Side-chain swaps in a minibinder against HypA

The target is the hydrogenase maturation factor HypA from the Asgard group of archaea: MHEYSLASAIVEQVKKIAQEHNASKVKTITVSADPYEMVIPDLLKEAYGIITDELELFKDSKLELLILPAEIICIDCDHKGEPSIDGDDEFAYNFRCAKCGSRDTHLNIRHLTIETVDLEIPE

The starting design is a minibinder of 65 residues: GRRRASIYELKEPLTLEEAEEIAARLAQELRNEGVIVEEVIVEPEPGGKEIITIIYIVEKLPNDN

The two are predicted to dock like this:
Amino acid sequence: MHEYSLASAIVEQVKKIAQEHNASKVKTITVSADPYEMVIPDLLKEAYGIITDELELFKDSKLELLILPAEIICIDCDHKGEPSIDGDDEFAYNFRCAKCGSRDTHLNIRHLTIETVDLEIPE
Amino acid sequence: GRRRASIYELKEPLTLEEAEEIAARLAQELRNEGVIVEEVIVEPEPGGKEIITIIYIVEKLPNDN
């Protein structure tokens, strides 16, 4: 299951971060995803809850997911940013460079990334 | 007091000066919330990203609004 595999990878990476700081508790993990990564927030949070239910380090912890705006790279002018939408919907075939109007753009798809980890550390 | 750490991974390569400005802003936001900031660390990560670690103390954890 895509979301279960993602949640598992997040938990494993946060365990490493927590060990590096001798943390007693994980409080909040904030992750970001590209809109085209096709991550379903409720499923990711559900998988996270299942995985962490048996882990004392993560007791009462929260996972927050931020969906990033779409990003393109323009082949004609090298502009990198949010697309201009040429049409009624946000499908990629409607994307244009917001700087020069070119249709020759590529989606810059970014994989899921851990943005912030908030920890409680022993005194 | 309770000791906490917030670890921020910056999304893109930045100059050291830019990363330090972001770190100072994050630390000031924490101070404005009433915590005592002990340490602000900006470190490069293999792969070209900067990581900000802020260590701070929360004197009391009130549950009141």

The site is a strand near the end of the HypA chain, from Thr113 to Ile121, together with Ile17 and His21 on a nearby helix. The binder lays its first strand alongside, and its Arg3, Ala5, Ile7 and Glu9 make backbone hydrogen bonds with target Ile121, Leu119, Val117 and Glu115, respectively. Side chains alternate between the two faces of a strand, so the binder's Arg4, Ser6 and Tyr8 point the other way, toward target Lys27, Asp118 and Thr116.

All structures and changes in binding here are computed, not measured. Each mutant carries one swap in the binder and is compared with the parent, meaning the best design up to that point.

The first swap is Arg3Ser, and the predicted verdict is strongly destabilizing for binding. In the parent, Arg3 pairs its backbone with target Ile121 and also rests against that residue. Serine could offer the same backbone bond, but it lacks arginine's long stretch of carbons, so lost packing may be to blame. The mutant cannot be placed reliably on HypA, which leaves its own contacts unknown.

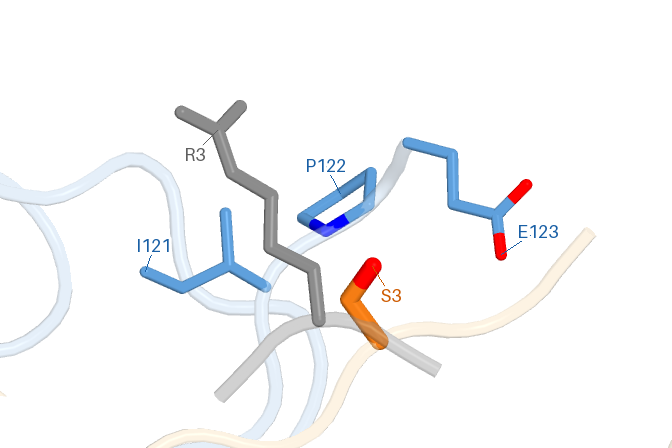
Arg3Ser laid onto the parent's pose, with the old side chain in gray, the new one in orange and target Ile121, Pro122 and Glu123 in blue. Only one of the repeated predictions is pictured each time, with dashes for its possible hydrogen bonds; the description keeps to bonds found in a majority of the models.

Scoring Ile7Tyr suggests poorer predicted binding to the target. The parent's Ile7 nestles among target Ile17, His21 and Leu119, where the helix meets the strand. With tyrosine there, the binder's position becomes uncertain. A large ring with a polar tip is plausibly more than this mostly hydrophobic patch can accommodate.

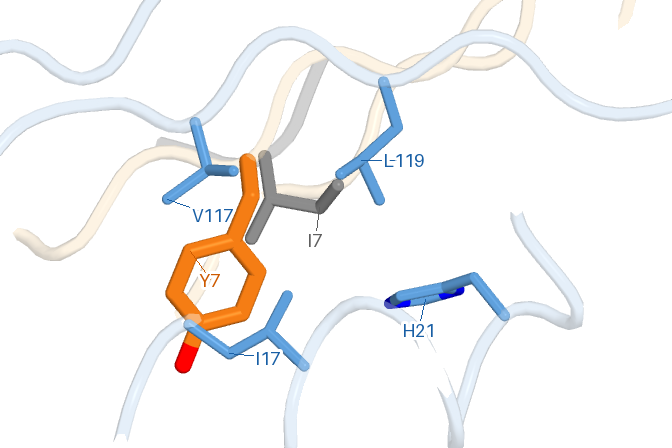
Ile7Tyr, with target Ile17, His21, Val117 and Leu119.

Ser6Pro is probably a much worse binder, going by the prediction. Ser6 sits in the middle of the binder's pairing strand and forms a hydrogen bond with target Asp118. Proline has neither a hydroxyl nor a backbone NH to donate, and its ring tends to disrupt strands. Either effect could explain why no dependable complex emerges.

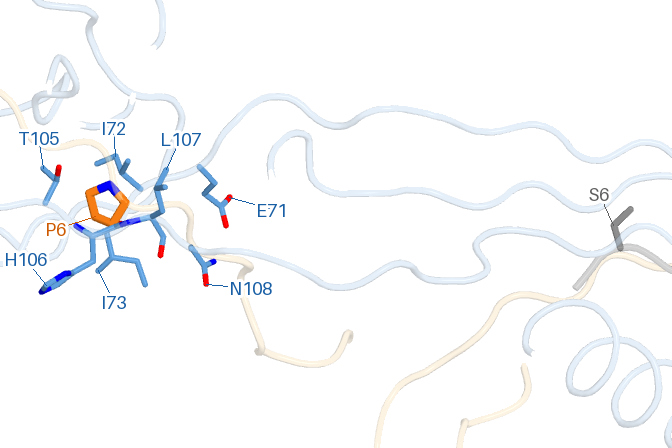
Ser6Pro laid onto the parent's pose, with target Glu71 to Ile73 and Thr105 to Asn108.

For Ile7Glu, the computed verdict is a severe loss of binding. The swap puts a carboxylate where the parent has a hydrocarbon against target Ile17 and Leu119, and the mutant has no well-defined binding position. Taking a charge out of water to bury it among oily side chains is costly, which is a likely reason.

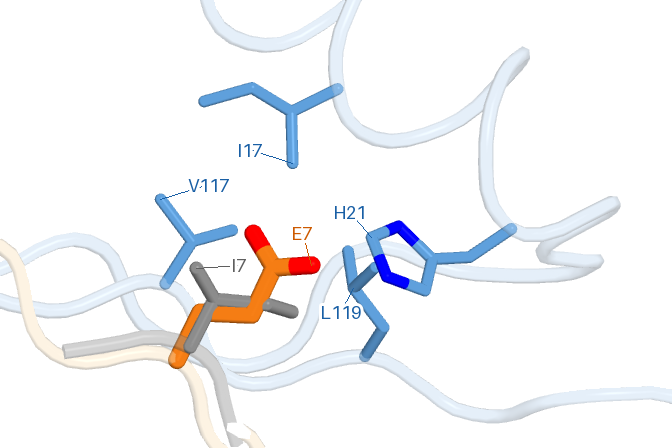
Ile7Glu laid onto the parent's pose, near target Ile17, His21, Val117 and Leu119.

Modelling Ile7Val suggests essentially unchanged binding. Valine keeps the backbone bond to target Val117 and still touches target Ile17 and His21, although it no longer reaches Leu119. Set beside tyrosine and glutamate, it implies that position 7 suits a compact, branched hydrophobic residue, with some latitude in length. The parent keeps its isoleucine.

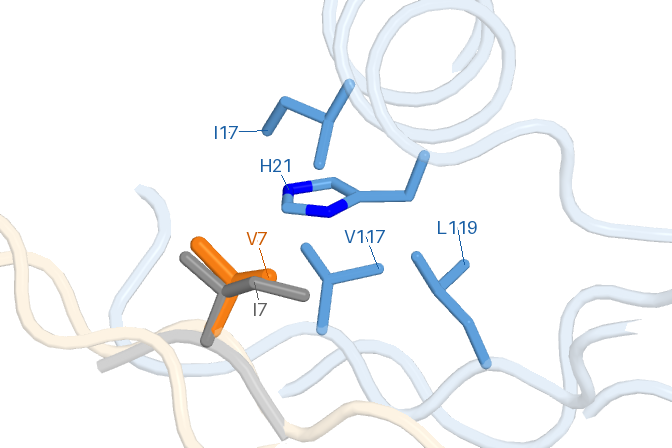
Ile7Val, with target Ile17, His21, Val117 and Leu119.

Arg2Tyr is expected to make a worse binder. The parent's Arg2 only grazes target Glu120 and Glu123, yet the mutant cannot be docked with any certainty. Such light contacts explain little, though a positive charge near two acidic residues may help even without a steady bond.

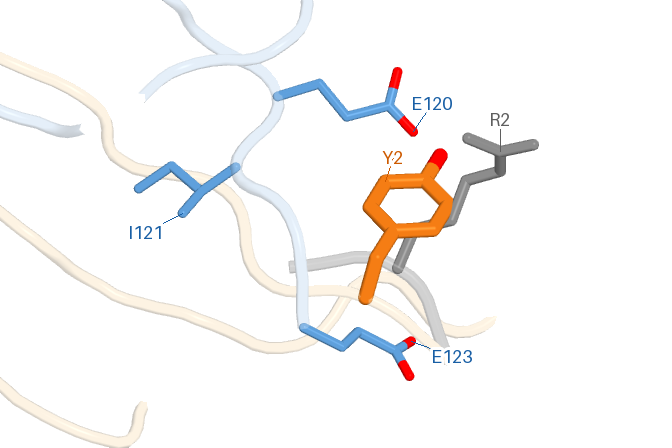
Arg2Tyr laid onto the parent's pose, beside target Glu120, Ile121 and Glu123.

The next swap is Lys11His, and the predicted verdict is stabilizing for binding. In the loop after the binder's first strand, Lys11 lies against target Glu115 and forms a salt bridge with it. Histidine gives that up to lean on target Thr113 and hydrogen bond to the backbone of target Ile114. Farther off, binder Arg3 gains contact with target Pro122. Exposed salt bridges are often worth little, and a shorter, stiffer side chain bonded to backbone may secure this end better. This mutant becomes the parent.

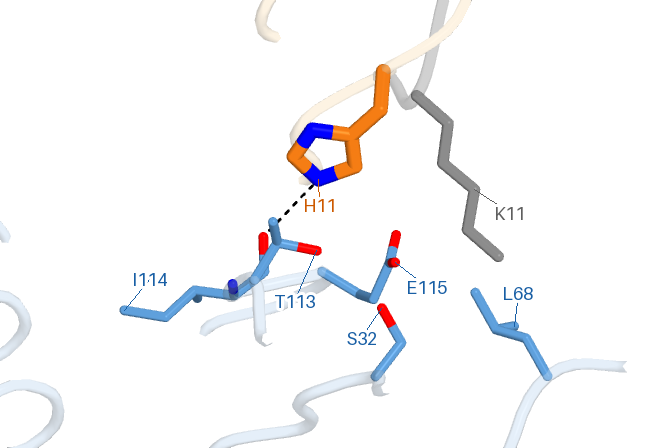
Lys11His, with target residues including Thr113, Ile114 and Glu115.

Scoring Arg3Phe points to far poorer predicted binding. In the new parent, Arg3 runs along target Ile121, Pro122 and Glu123, and adds a hydrogen bond to the backbone of Pro122 on top of its strand pairing. Phenylalanine offers plenty of surface, but its rigid ring cannot donate such a bond. That may be why the mutant finds no convincing seat on HypA.

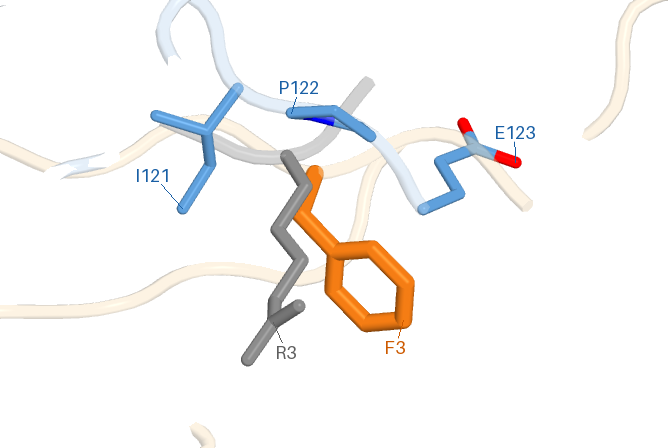
Arg3Phe laid onto the parent's pose, with target Ile121, Pro122 and Glu123.

By prediction, Glu9Arg is probably a far worse binder. The parent's Glu9 pairs its backbone with target Glu115. Arg9 instead bonds to the backbone of target Ile114, and the binder as a whole sits differently. The new bond therefore belongs to another arrangement, and it apparently does not make up for disturbing the original one.

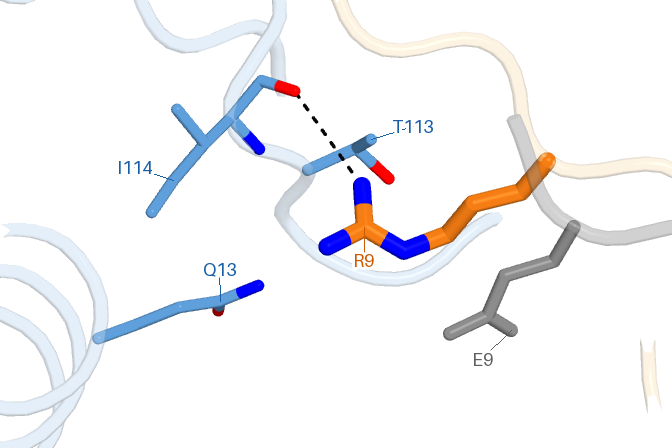
Glu9Arg, with the parent laid onto the mutant's pose and target Gln13, Thr113 and Ile114 drawn.

With Arg3Trp, the computed verdict is heavily destabilizing for binding. No trustworthy pose shows what replaces arginine's contacts with target Ile121 through Glu123. A small polar residue and two aromatics have now all fared badly here, so bulk alone seems insufficient. Arginine's mix of reach, flexibility and a charged, hydrogen-bonding tip is the likelier requirement.

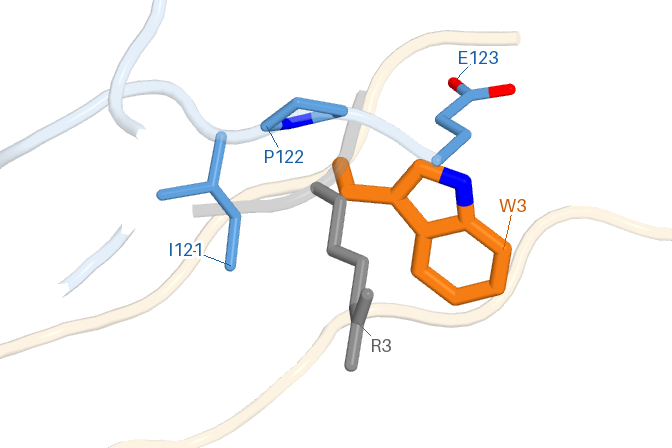
Arg3Trp laid onto the parent's pose, next to target Ile121, Pro122 and Glu123.

Modelling Ser6His suggests much poorer binding to the target. The parent's serine makes a hydrogen bond with target Asp118, and histidine could in principle do the same. In this background, however, the binder's placement becomes unreliable, and the contacts do not reveal why.

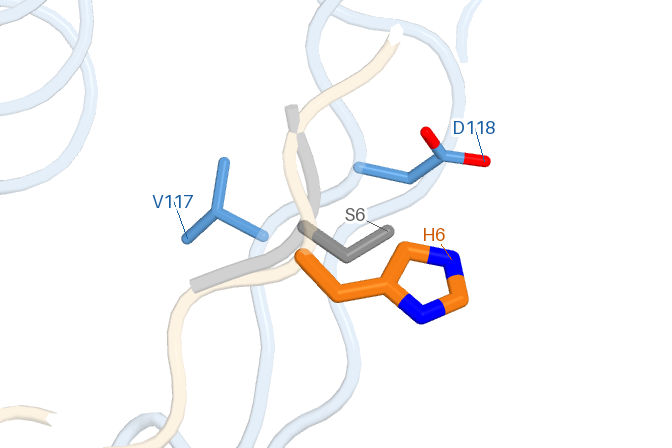
Ser6His, with target Val117 and Asp118.

Ala5His is expected to be a much worse binder. The binder's Ala5 pairs with the backbone of target Leu119 and tucks its methyl group against target Ile121. The mutant's pose is too uncertain to read, but a ring in place of that methyl may crowd the interface and keep the two strands apart.

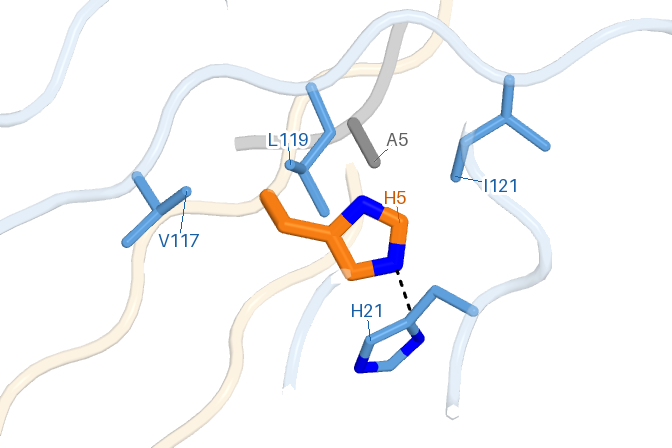
Ala5His, with target His21, Val117, Leu119 and Ile121.

The predicted verdict on Glu9Phe is that it stabilizes binding. Phenylalanine retains the backbone bond to target Glu115 and adds side-chain packing against target Ile17 and Ile114, while binder Arg3 loses its packing with target Pro122. Position 9 shares a face of the strand with binder Ile7, so the ring seems to extend that hydrophobic contact over a surface that neither glutamate nor arginine suits. The parent now carries both His11 and Phe9.

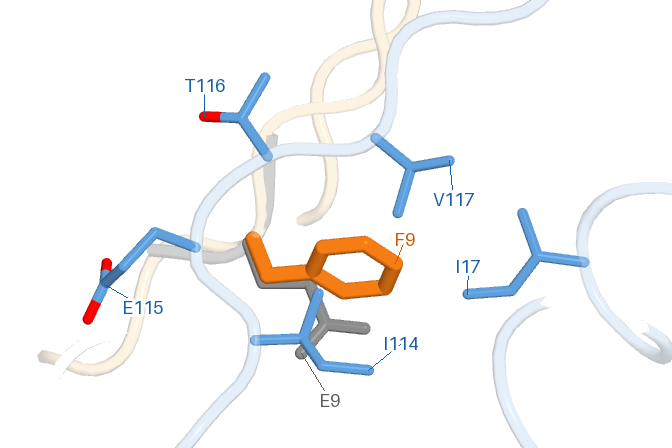
Glu9Phe, with target Ile17 and Ile114 to Val117.

Scoring Glu21Ala suggests no real change in predicted binding. This position is on the binder's first helix, and neither glutamate nor alanine keeps up any contact with HypA, which fits the flat result. The swap is not carried forward.

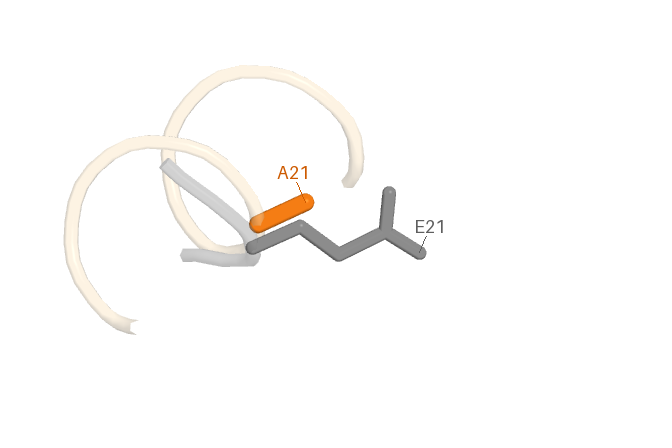
Glu21Ala on the binder, with no target residue close enough to draw.

Glu50Phe is probably a better binder, according to the prediction. Position 50 lies on the binder's third strand and has no lasting contact with the target before or after. Elsewhere, the salt bridge from binder Arg2 to target Glu120 disappears, as does the packing of binder Ile55 against target Ile121. The contacts do not explain the gain. Phe50 joins Phe9 and His11 in the parent.

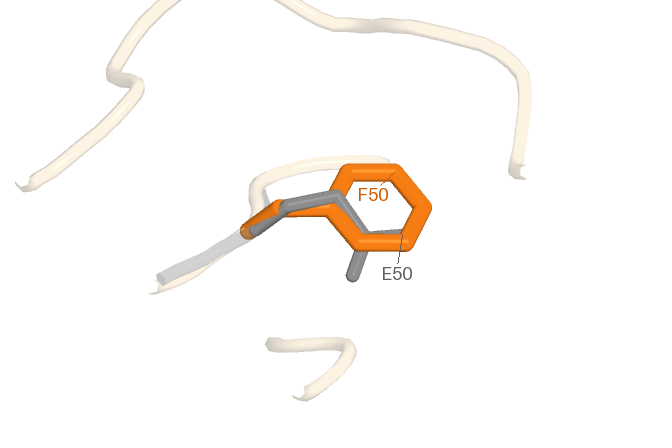
Glu50Phe on the binder, with no target residue near enough to show.

Ser6His comes up again on this parent, and the computed verdict is neutral for binding. Histidine preserves the hydrogen bond to target Asp118 and rests against both it and target Thr116. Binder Arg2 regains its salt bridge with target Glu120, while binder Arg4 touches target Lys27 and bridges to Asp118. These extra contacts bring no clear advantage, so Ser6 stays. The same swap was very damaging before Phe9 and Phe50 arrived, so perhaps a better-anchored binder can absorb it.

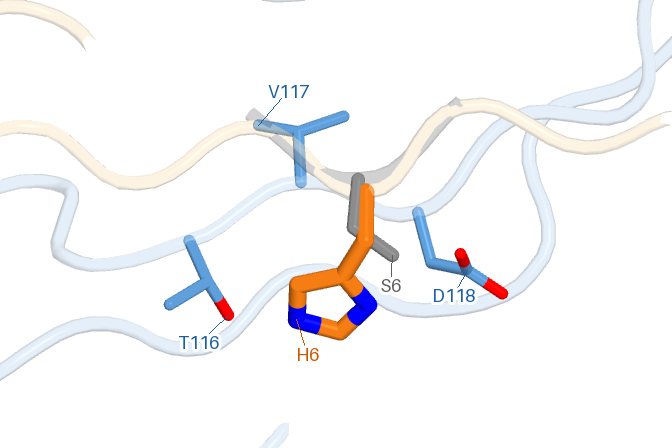
Ser6His, with target Thr116, Val117 and Asp118.

Modelling His11Tyr suggests about the same binding to the target. Tyrosine keeps the hydrogen bond to the backbone of target Ile114, which is histidine's only steady contact in this parent, and adds packing with target Thr113 and Ile114. Binder Ile55 also meets target Ile121 again. The shared hydrogen bond may matter more than the added surface, and His11 remains.

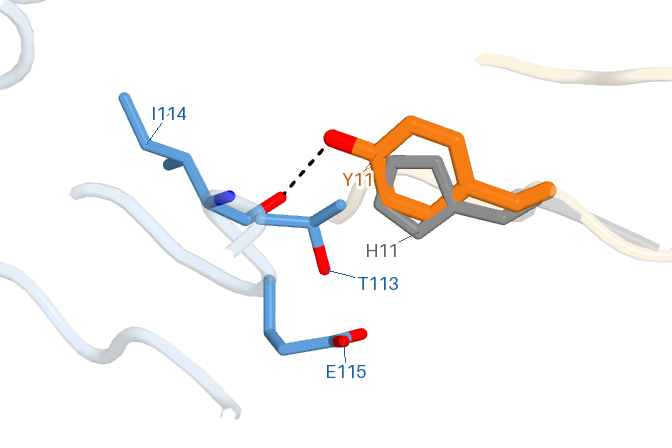
His11Tyr, with target Thr113, Ile114 and Glu115.

Ala5Ser is probably a neutral change for predicted binding. Like alanine, serine pairs with the backbone of target Leu119 and sits against target Ile121. Binder Arg2 gains a backbone hydrogen bond with target Glu123, and binder Arg4 picks up packing with target Lys27 and Glu120. Given how histidine fared, small size appears to count most at position 5. The parent keeps alanine.

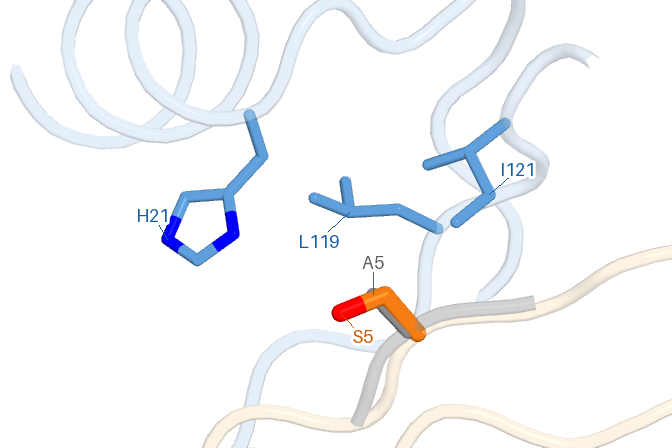
Ala5Ser, with target His21, Leu119 and Ile121.

For Arg4Lys, the predicted verdict is neutral for binding. The parent's Arg4 holds its positive charge close to that of target Lys27. Lysine lies against target Glu120 instead, and binder Arg2 forms a salt bridge with that same glutamate. The swap conserves charge, which may be why it matters so little, and Arg4 is retained.

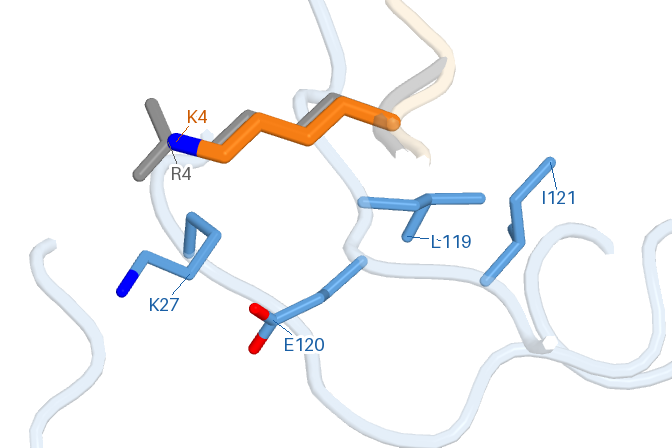
Arg4Lys, with target Lys27, Leu119, Glu120 and Ile121.

The best design of the series combines Lys11His, Glu9Phe and Glu50Phe: GRRRASIYFLHEPLTLEEAEEIAARLAQELRNEGVIVEEVIVEPEPGGKFIITIIYIVEKLPNDN

It is predicted to bind far better than the starting design, and its interface is modelled with confidence.

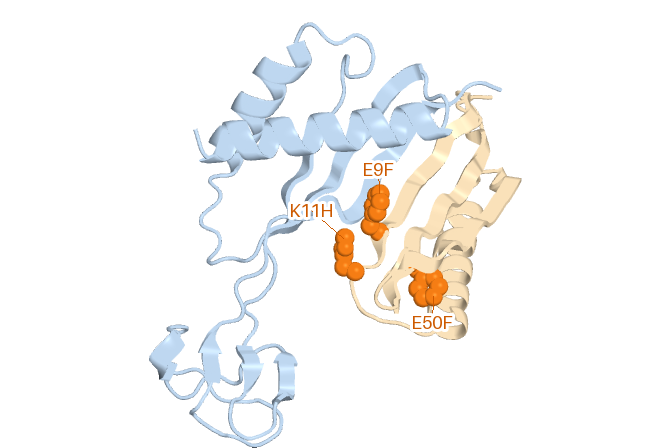
The whole final complex, with HypA in pale blue, the binder in pale orange and the side chains of binder Phe9, His11 and Phe50 as orange spheres.

Against this target, the predictions favor a binder strand that pairs with HypA from Glu115 to Ile121 through binder positions 3, 5, 7 and 9. Position 3 does best with arginine, which can follow the target's tail and bond to its backbone. Position 5 calls for something small, such as alanine or serine. Position 7 suits isoleucine or valine, and position 9 a phenylalanine that covers target Ile17 and Ile114.

Around that core, the predictions favor histidine or tyrosine at binder position 11, bonded to the backbone of target Ile114. Serine is the safer partner for target Asp118 at position 6, since histidine is tolerated in only one of the two backgrounds tried. Arginine is preferred to tyrosine at position 2, position 4 takes arginine or lysine, and phenylalanine is favored at position 50 for reasons the contacts leave open. The predictions argue against proline in the pairing strand, serine or aromatics at position 3, bulky rings at positions 5 and 7, and charged side chains at positions 7 and 9, where the binder faces HypA's hydrophobic patch.